# A helical minibinder against a DUF2249 domain

The surface our binder covered was a patch of helices and neighbouring loops, where two prolines, a phenylalanine and several aliphatic side chains lay among charged residues. It belonged to our target, a DUF2249 domain-containing protein from Rhodospirillales.

Here is the target: MVEDTNARDASVDDAIPSFDLRGLEPPQPAVAILTLIDGPDCGDAILVRLEREPIFLYPELLERGWRWELVSSLPGDVNLRLTRNLRKTE

And here is the 94-residue starting binder: SRRLRRLLRFILFVVLDISKDKPEVVEDVQRMAREIDELLDGEVDEGVARRAVRVLKRHIKDKSIIYLLGRVLEKQMPEYRGMARRIVRRLLDR

Predicted complex (target, then binder):
Amino acid sequence: MVEDTNARDASVDDAIPSFDLRGLEPPQPAVAILTLIDGPDCGDAILVRLEREPIFLYPELLERGWRWELVSSLPGDVNLRLTRNLRKTE
Amino acid sequence: SRRLRRLLRFILFVVLDISKDKPEVVEDVQRMAREIDELLDGEVDEGVARRAVRVLKRHIKDKSIIYLLGRVLEKQMPEYRGMARRIVRRLLDR
């Protein structure tokens, strides 16, 4: 009985596209994130896997109406959930 | 101008991100960023922009960082290409 194959279906992680950006030299991982979220096909959430926490990217994310959450953080293996803030309609 | 402010803030982000794992320079670059942030807090005219570029030039000595910044700006800020190229050229001019 494999009951947990869909245990994460109700979680945000299962529906969210995931990108592994390890192996890139700074600033490439941060720039790749900006390219993804500025792209026309980006939805409201992505997961990114990084070698380091992208602290200096955070003001750029706020400028673009995005927020972040550290899902896990180990040396060389940082997992970050990025979510678009919905702006009220003008 | 709002375009100058946006370009200079993006330059700060790129330089900070490049420098974050270099403990010998990161504190100096953070001080630079605070100084420039203060300059950009108000109206950004050509005079303010020139002062910001002088601060960048004082703190960014490694030409490899300046070349990398130039490549990032060409790709990420194409509508600012002329202005970005002038800033990069001034940073390289020693």

All structures and effects came from computer prediction, and none was confirmed by experiment. Mutations were always in the binder, and each mutant was built on and compared with the best design up to that point, which I'll call the reference.

## 1. L68->R

We began in the binder's fourth helix, where L68 rested on target P27. With L68->R, predicted binding seemed far weaker than the reference's. No reliable bound arrangement emerged, perhaps because a proline ring offers a nonpolar surface and nothing to compensate a charge. The starting design remained the reference.

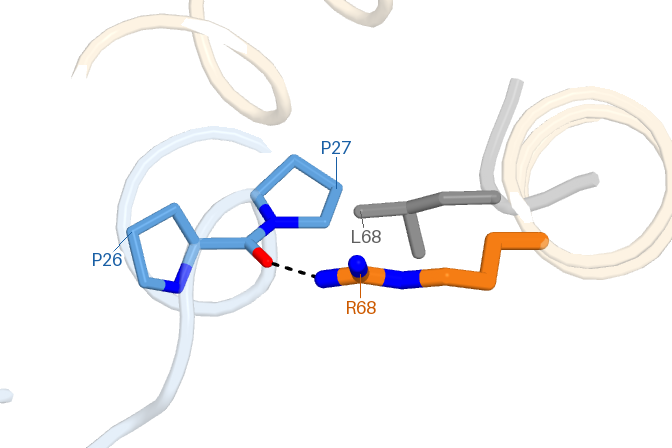
L68->R near target P26 and P27, with the old side chain gray, the new one orange and target residues blue. Only one of the repeated predictions is pictured each time, with dashes for its possible hydrogen bonds; the discussion ignores those that don't recur across predictions.

## 2. K20->Y

K20, in a binder loop, lay against target F56 and close to the like charge of target R52. In the model, K20->Y favored binding, and this mutant became the reference.

The tyrosine touched target I55 and F56. Elsewhere, binder V14 reached target P27, and binder D17 gained a salt bridge and a backbone hydrogen bond with target R52. The mutation probably both relieved repulsion and gave a greasy surface a better partner.

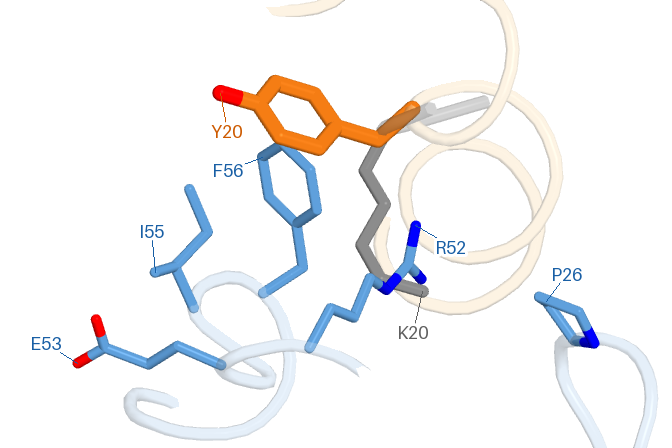
K20->Y with target P26, R52, E53, I55 and F56.

## 3. F13->H

F13, in the first helix, nestled among target A30, L34, F56, L57 and E60. For F13->H, expected binding was much weaker than the reference's, so it was dropped.

The histidine touched target P59 and hydrogen-bonded to E60, but the old hydrophobic contacts were gone, and binder Y20 lost target I55. A polar bond apparently could not replace a well-filled nonpolar pocket.

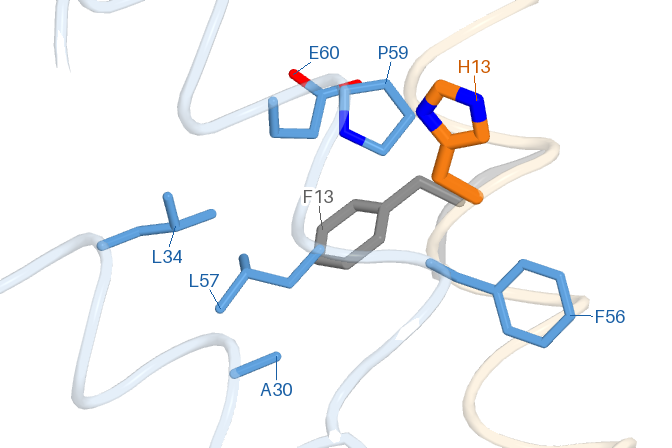
F13->H with target A30, L34, F56, L57, P59 and E60.

## 4. D17->P

One turn along, D17 leaned on target P27 and held target R52 through its salt bridge and backbone hydrogen bond. Once D17->P was made, predicted recognition deteriorated sharply, and the reference stood.

The model could not place this binder with confidence. Proline lacks both the charge and a backbone NH, so it may have cost the pairing and distorted the helix too.

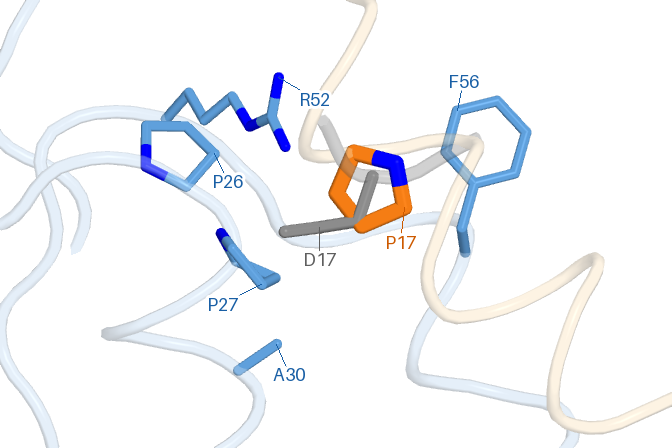
D17->P, laid onto the earlier design's pose, with target P26, P27, A30, R52 and F56.

## 5. R6->W

Early in the first helix, R6 formed a salt bridge with target E60, although the positive target R64 was nearby. The binder with R6->W was predicted to bind far less avidly and was discarded. Its placement was uncertain, so I can only suggest that a bulky, neutral ring suited this charged edge poorly.

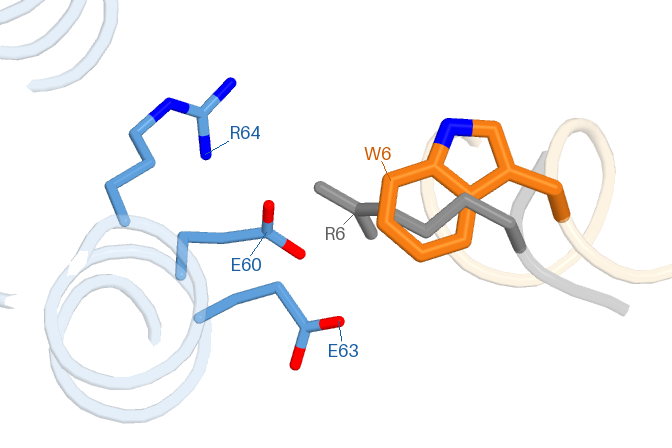
R6->W with target E60, E63 and R64.

## 6. V14->G, L68->Y and Q76->Y

Binder V14 and L68 both touched target P27, while binder Q76 lay on target V31 and hydrogen-bonded to T35. With V14->G, L68->Y and Q76->Y together, predicted affinity came out far behind, and none was kept.

There was no dependable complex to inspect. Glycine could have loosened the first helix, or either tyrosine could have crowded the interface; this mutant could not tell us which.

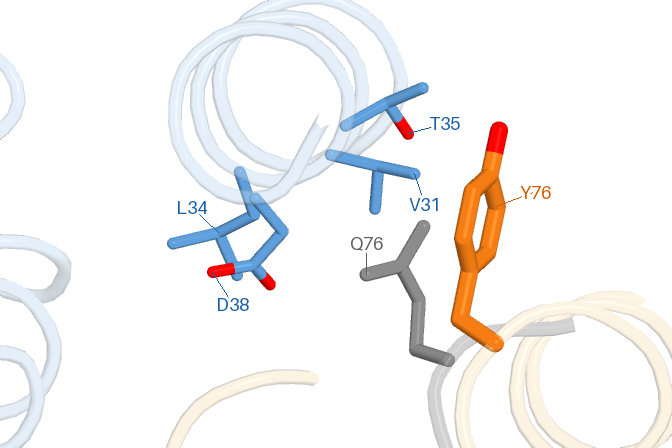
Q76->Y, laid onto the earlier design's pose, with target V31, L34, T35 and D38.

## 7. D17->G

We returned to D17, the partner of target P27 and R52. The D17->G mutant seemed, by prediction, to bind much more weakly, so aspartate stayed.

Again no convincing pose appeared. Like proline, glycine removes the carboxylate and is unfavorable in helices, which left lost contacts and a disturbed backbone both plausible.

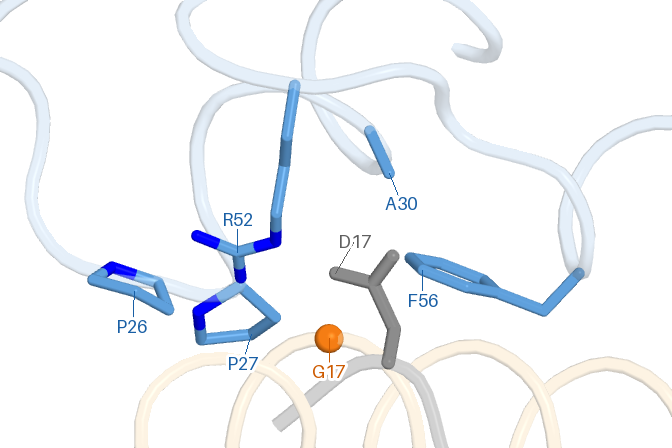
D17->G with target P26, P27, A30, R52 and F56.

## 8. R9->M

R9, in the first helix, only grazed target E60. R9->M had an essentially neutral influence on modelled binding and was not adopted. Methionine made the same glancing contact, suggesting that this arginine's charge, unlike perhaps that of binder R6, contributed little.

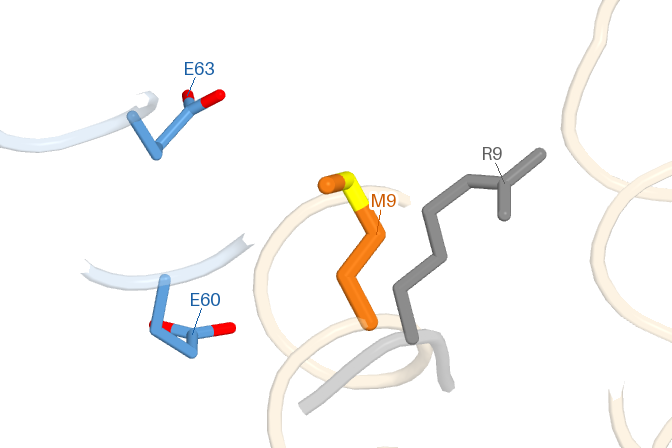
R9->M with target E60 and E63.

## 9. L16->I, D17->Q and V72->W

Binder L16 sat on target F56, D17 engaged target P27 and R52, and V72 just brushed target P27 and V31. For the mutant combining L16->I, D17->Q and V72->W, expected binding fell far below the reference's, and we left it behind.

The model settled on no trustworthy pose. Losing the aspartate was a suspect, but so were the branched isoleucine and the much larger tryptophan.

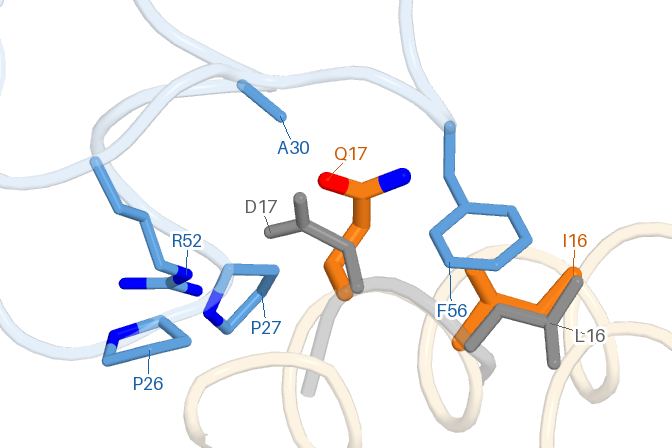
D17->Q and L16->I with target P26, P27, A30, R52 and F56.

## 10. Q76->L

Q76, in the fourth helix, touched target V31 and hydrogen-bonded to target T35. With Q76->L, predicted recognition improved, giving us a new reference.

Leucine gave up the hydrogen bond but covered target V31 and L34. Binder K75 settled against target V31 and T35, while binder V14 slipped off target P27. On this aliphatic stretch, well-fitted hydrophobic packing seemed worth more than the polar bond.

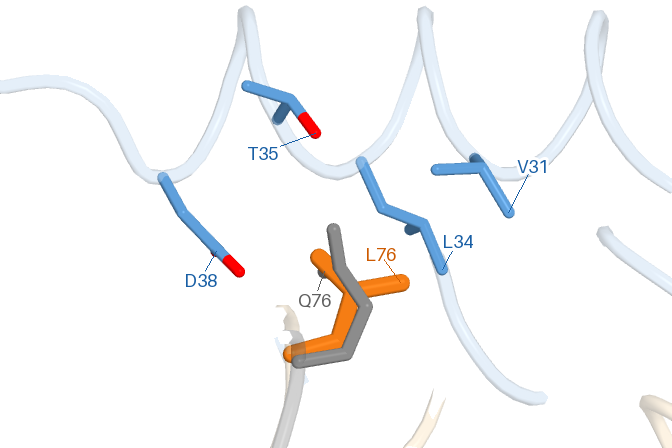
Q76->L with target V31, L34, T35 and D38.

## 11. L16->M, I18->Y and L76->I

Binder L16 contacted target F56, I18 target P27, and L76 target V31 and L34. Carrying L16->M, I18->Y and L76->I, the binder was expected to bind about as avidly as the reference, which we retained.

Each replacement kept its predecessor's partners. Binder Y20 gained target R52, while binder D21 lost its salt bridge to that arginine and binder K75 lost target V31. These positions appeared to accept similar packing, though opposing effects could have cancelled.

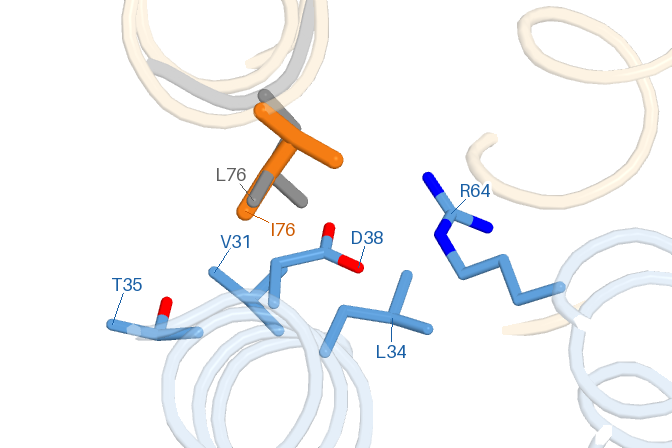
L76->I with target V31, L34, T35, D38 and R64.

## 12. I18->W, D21->I and V72->I

Binder I18 touched target P27, and V72 target V31. In the binder loop, D21 lay on target P26 and paired with R52, but sat near the negative E25. With I18->W, D21->I and V72->I, computed affinity came out roughly even, so the reference was unchanged.

All three kept their packing partners, though the salt bridge disappeared and binder K75 left target V31. Relief from repulsion may have offset the lost ion pair.

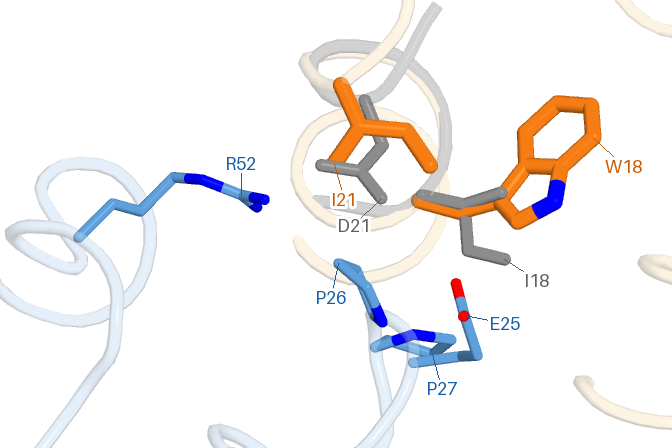
D21->I and I18->W with target E25, P26, P27 and R52.

## 13. R50->E, D62->K and V72->I

Binder R50, in the third helix, and D62, in a loop, had no lasting contact with the target; V72 touched target V31. Together, R50->E, D62->K and V72->I seemed to strengthen predicted binding, and all three entered the reference.

The reversed charges still made no steady contact, and isoleucine stayed on target V31. Binder Y20 gained target P26 and R52, and binder V26 reached target F56, while the D21 salt bridge and K75's contact with target V31 were lost. The binder may have reseated slightly, but no single mutation could take the credit.

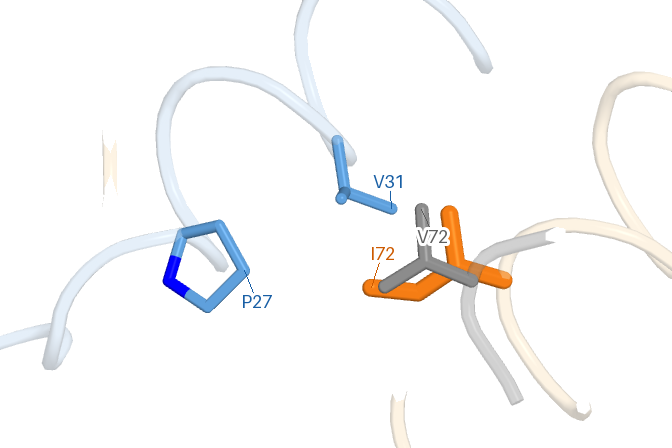
V72->I with target P27 and V31.

## 14. I18->Y

I18 rested on target P27, and this time I18->Y came alone. Its influence on predicted binding was about neutral, so isoleucine stayed.

Tyrosine kept the proline contact. Binder D21 gained target P26 as Y20 lost it, and binder V26 and Q30 left target F56. Apparently there was room for a ring here, but no net reward.

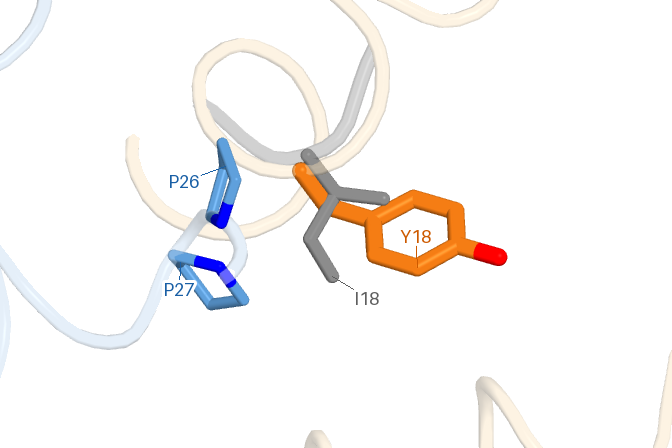
I18->Y with target P26 and P27.

## 15. L16->A, L68->F and L76->F

These three binder leucines covered the target: L16 on F56, L68 on P27, and L76 on V31, L34 and T35. For L16->A, L68->F and L76->F combined, expected binding was far weaker, and the leucines remained.

Every new side chain touched the same partners, so the contacts did not explain the drop. A poorer fit at any of the three was possible.

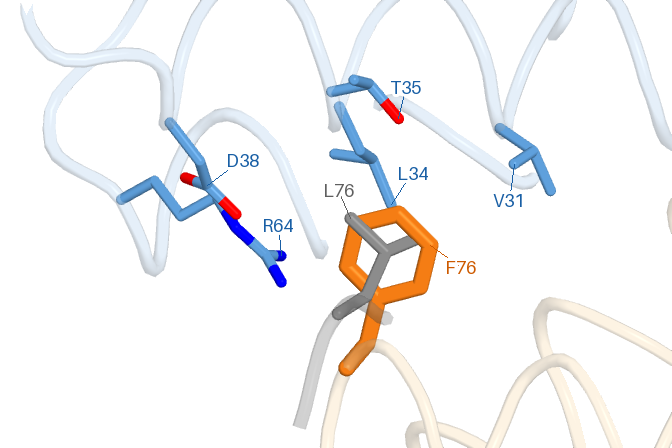
L76->F with target V31, L34, T35, D38 and R64.

## 16. I72->Y

I72, in the fourth helix, sat against target V31. When I72->Y was made, modelled recognition deteriorated greatly, and the mutation was rejected.

Tyrosine reached target P27 as well as V31; binder Y20 regained target I55, and binder D21 its salt bridge. However, binder F10 lost target L34, Y20 lost target P26, and V26 lost target F56. The large ring probably pushed the binder out of its snug seat.

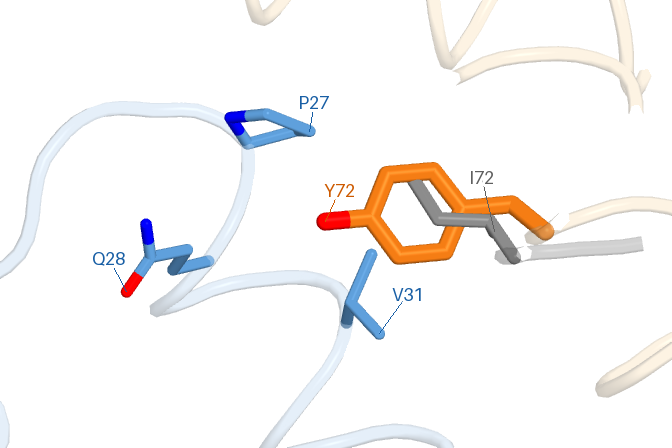
I72->Y with target P27, Q28 and V31.

## 17. L16->M, D17->N and L76->M

Binder L16 lay on target F56, and L76 on target V31, L34 and T35; D17 by now touched only target P27. With L16->M, D17->N and L76->M, the binder was predicted to bind much less avidly and was set aside.

No pose was well supported. L16->M had been tolerated in another combination, so suspicion leaned toward the other two. If D17->N was responsible, the aspartate mattered even without its salt bridge.

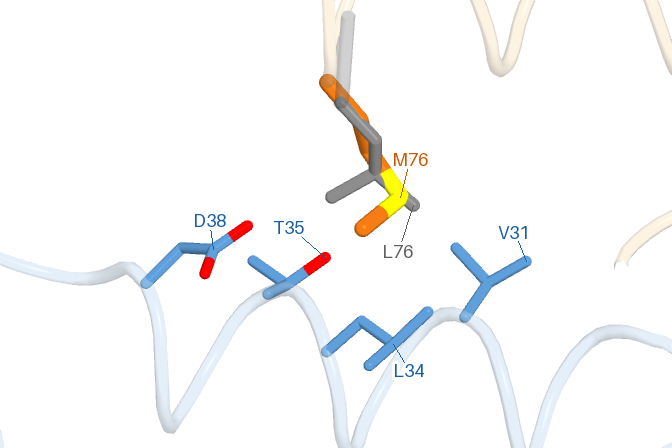
L76->M, laid onto the earlier design's pose, with target V31, L34, T35 and D38.

## 18. Y20->E, Q30->M and L76->I

Binder Y20 spanned target P26, R52 and F56. Binder Q30, in the second helix, touched target F56, and L76 covered target V31, L34 and T35. With Y20->E, Q30->M and L76->I, predicted affinity came out far behind, and the reference held.

Glutamate kept only target P26 and formed no salt bridge with R52. Methionine made no steady contact, and isoleucine lost target T35. Uncovering target F56 was a plausible cause, although the mutations were not separated.

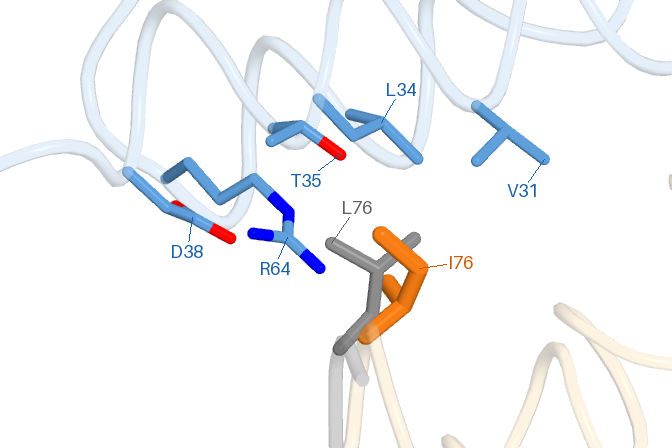
L76->I with target V31, L34, T35, D38 and R64.

## What this target wanted

The best design was mutant 13, carrying K20->Y, R50->E, D62->K, V72->I and Q76->L. Its modelled interface was confident, and its predicted binding far exceeded the start's.

Here is its sequence: SRRLRRLLRFILFVVLDISYDKPEVVEDVQRMAREIDELLDGEVDEGVAERAVRVLKRHIKKKSIIYLLGRILEKLMPEYRGMARRIVRRLLDR

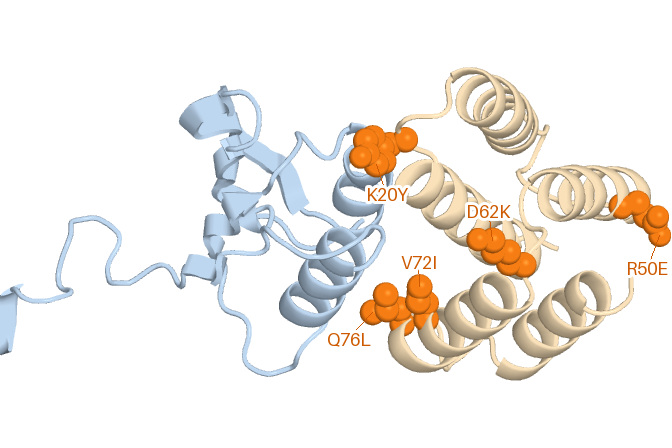
The final complex, with the target pale blue, the binder pale orange and side chains that differ from the start as orange spheres.

The predictions favored well-fitted nonpolar cover. At the centre, they preferred phenylalanine at binder position 13, among target A30, L34, F56 and L57, with binder F10 alongside. Tyrosine at 20 beat lysine beside target R52 and F56, where binder L16, V26 and Q30 completed the cover. Along target V31, L34 and T35, they favored medium aliphatic side chains, I72 and L76. Target P27 was surrounded by binder V14, D17, I18 and L68; position 18 accepted a ring, but every mutant that replaced D17 or L68 fared badly, though often with other mutations present.

The predictions argued against histidine at binder position 13, proline or glycine at 17, arginine at 68, tyrosine at 72, and trading R6 for tryptophan. Binder R9 and the D21 salt bridge looked dispensable. Above all, they favored side chains that fitted this surface over ones that merely added bulk or another polar bond.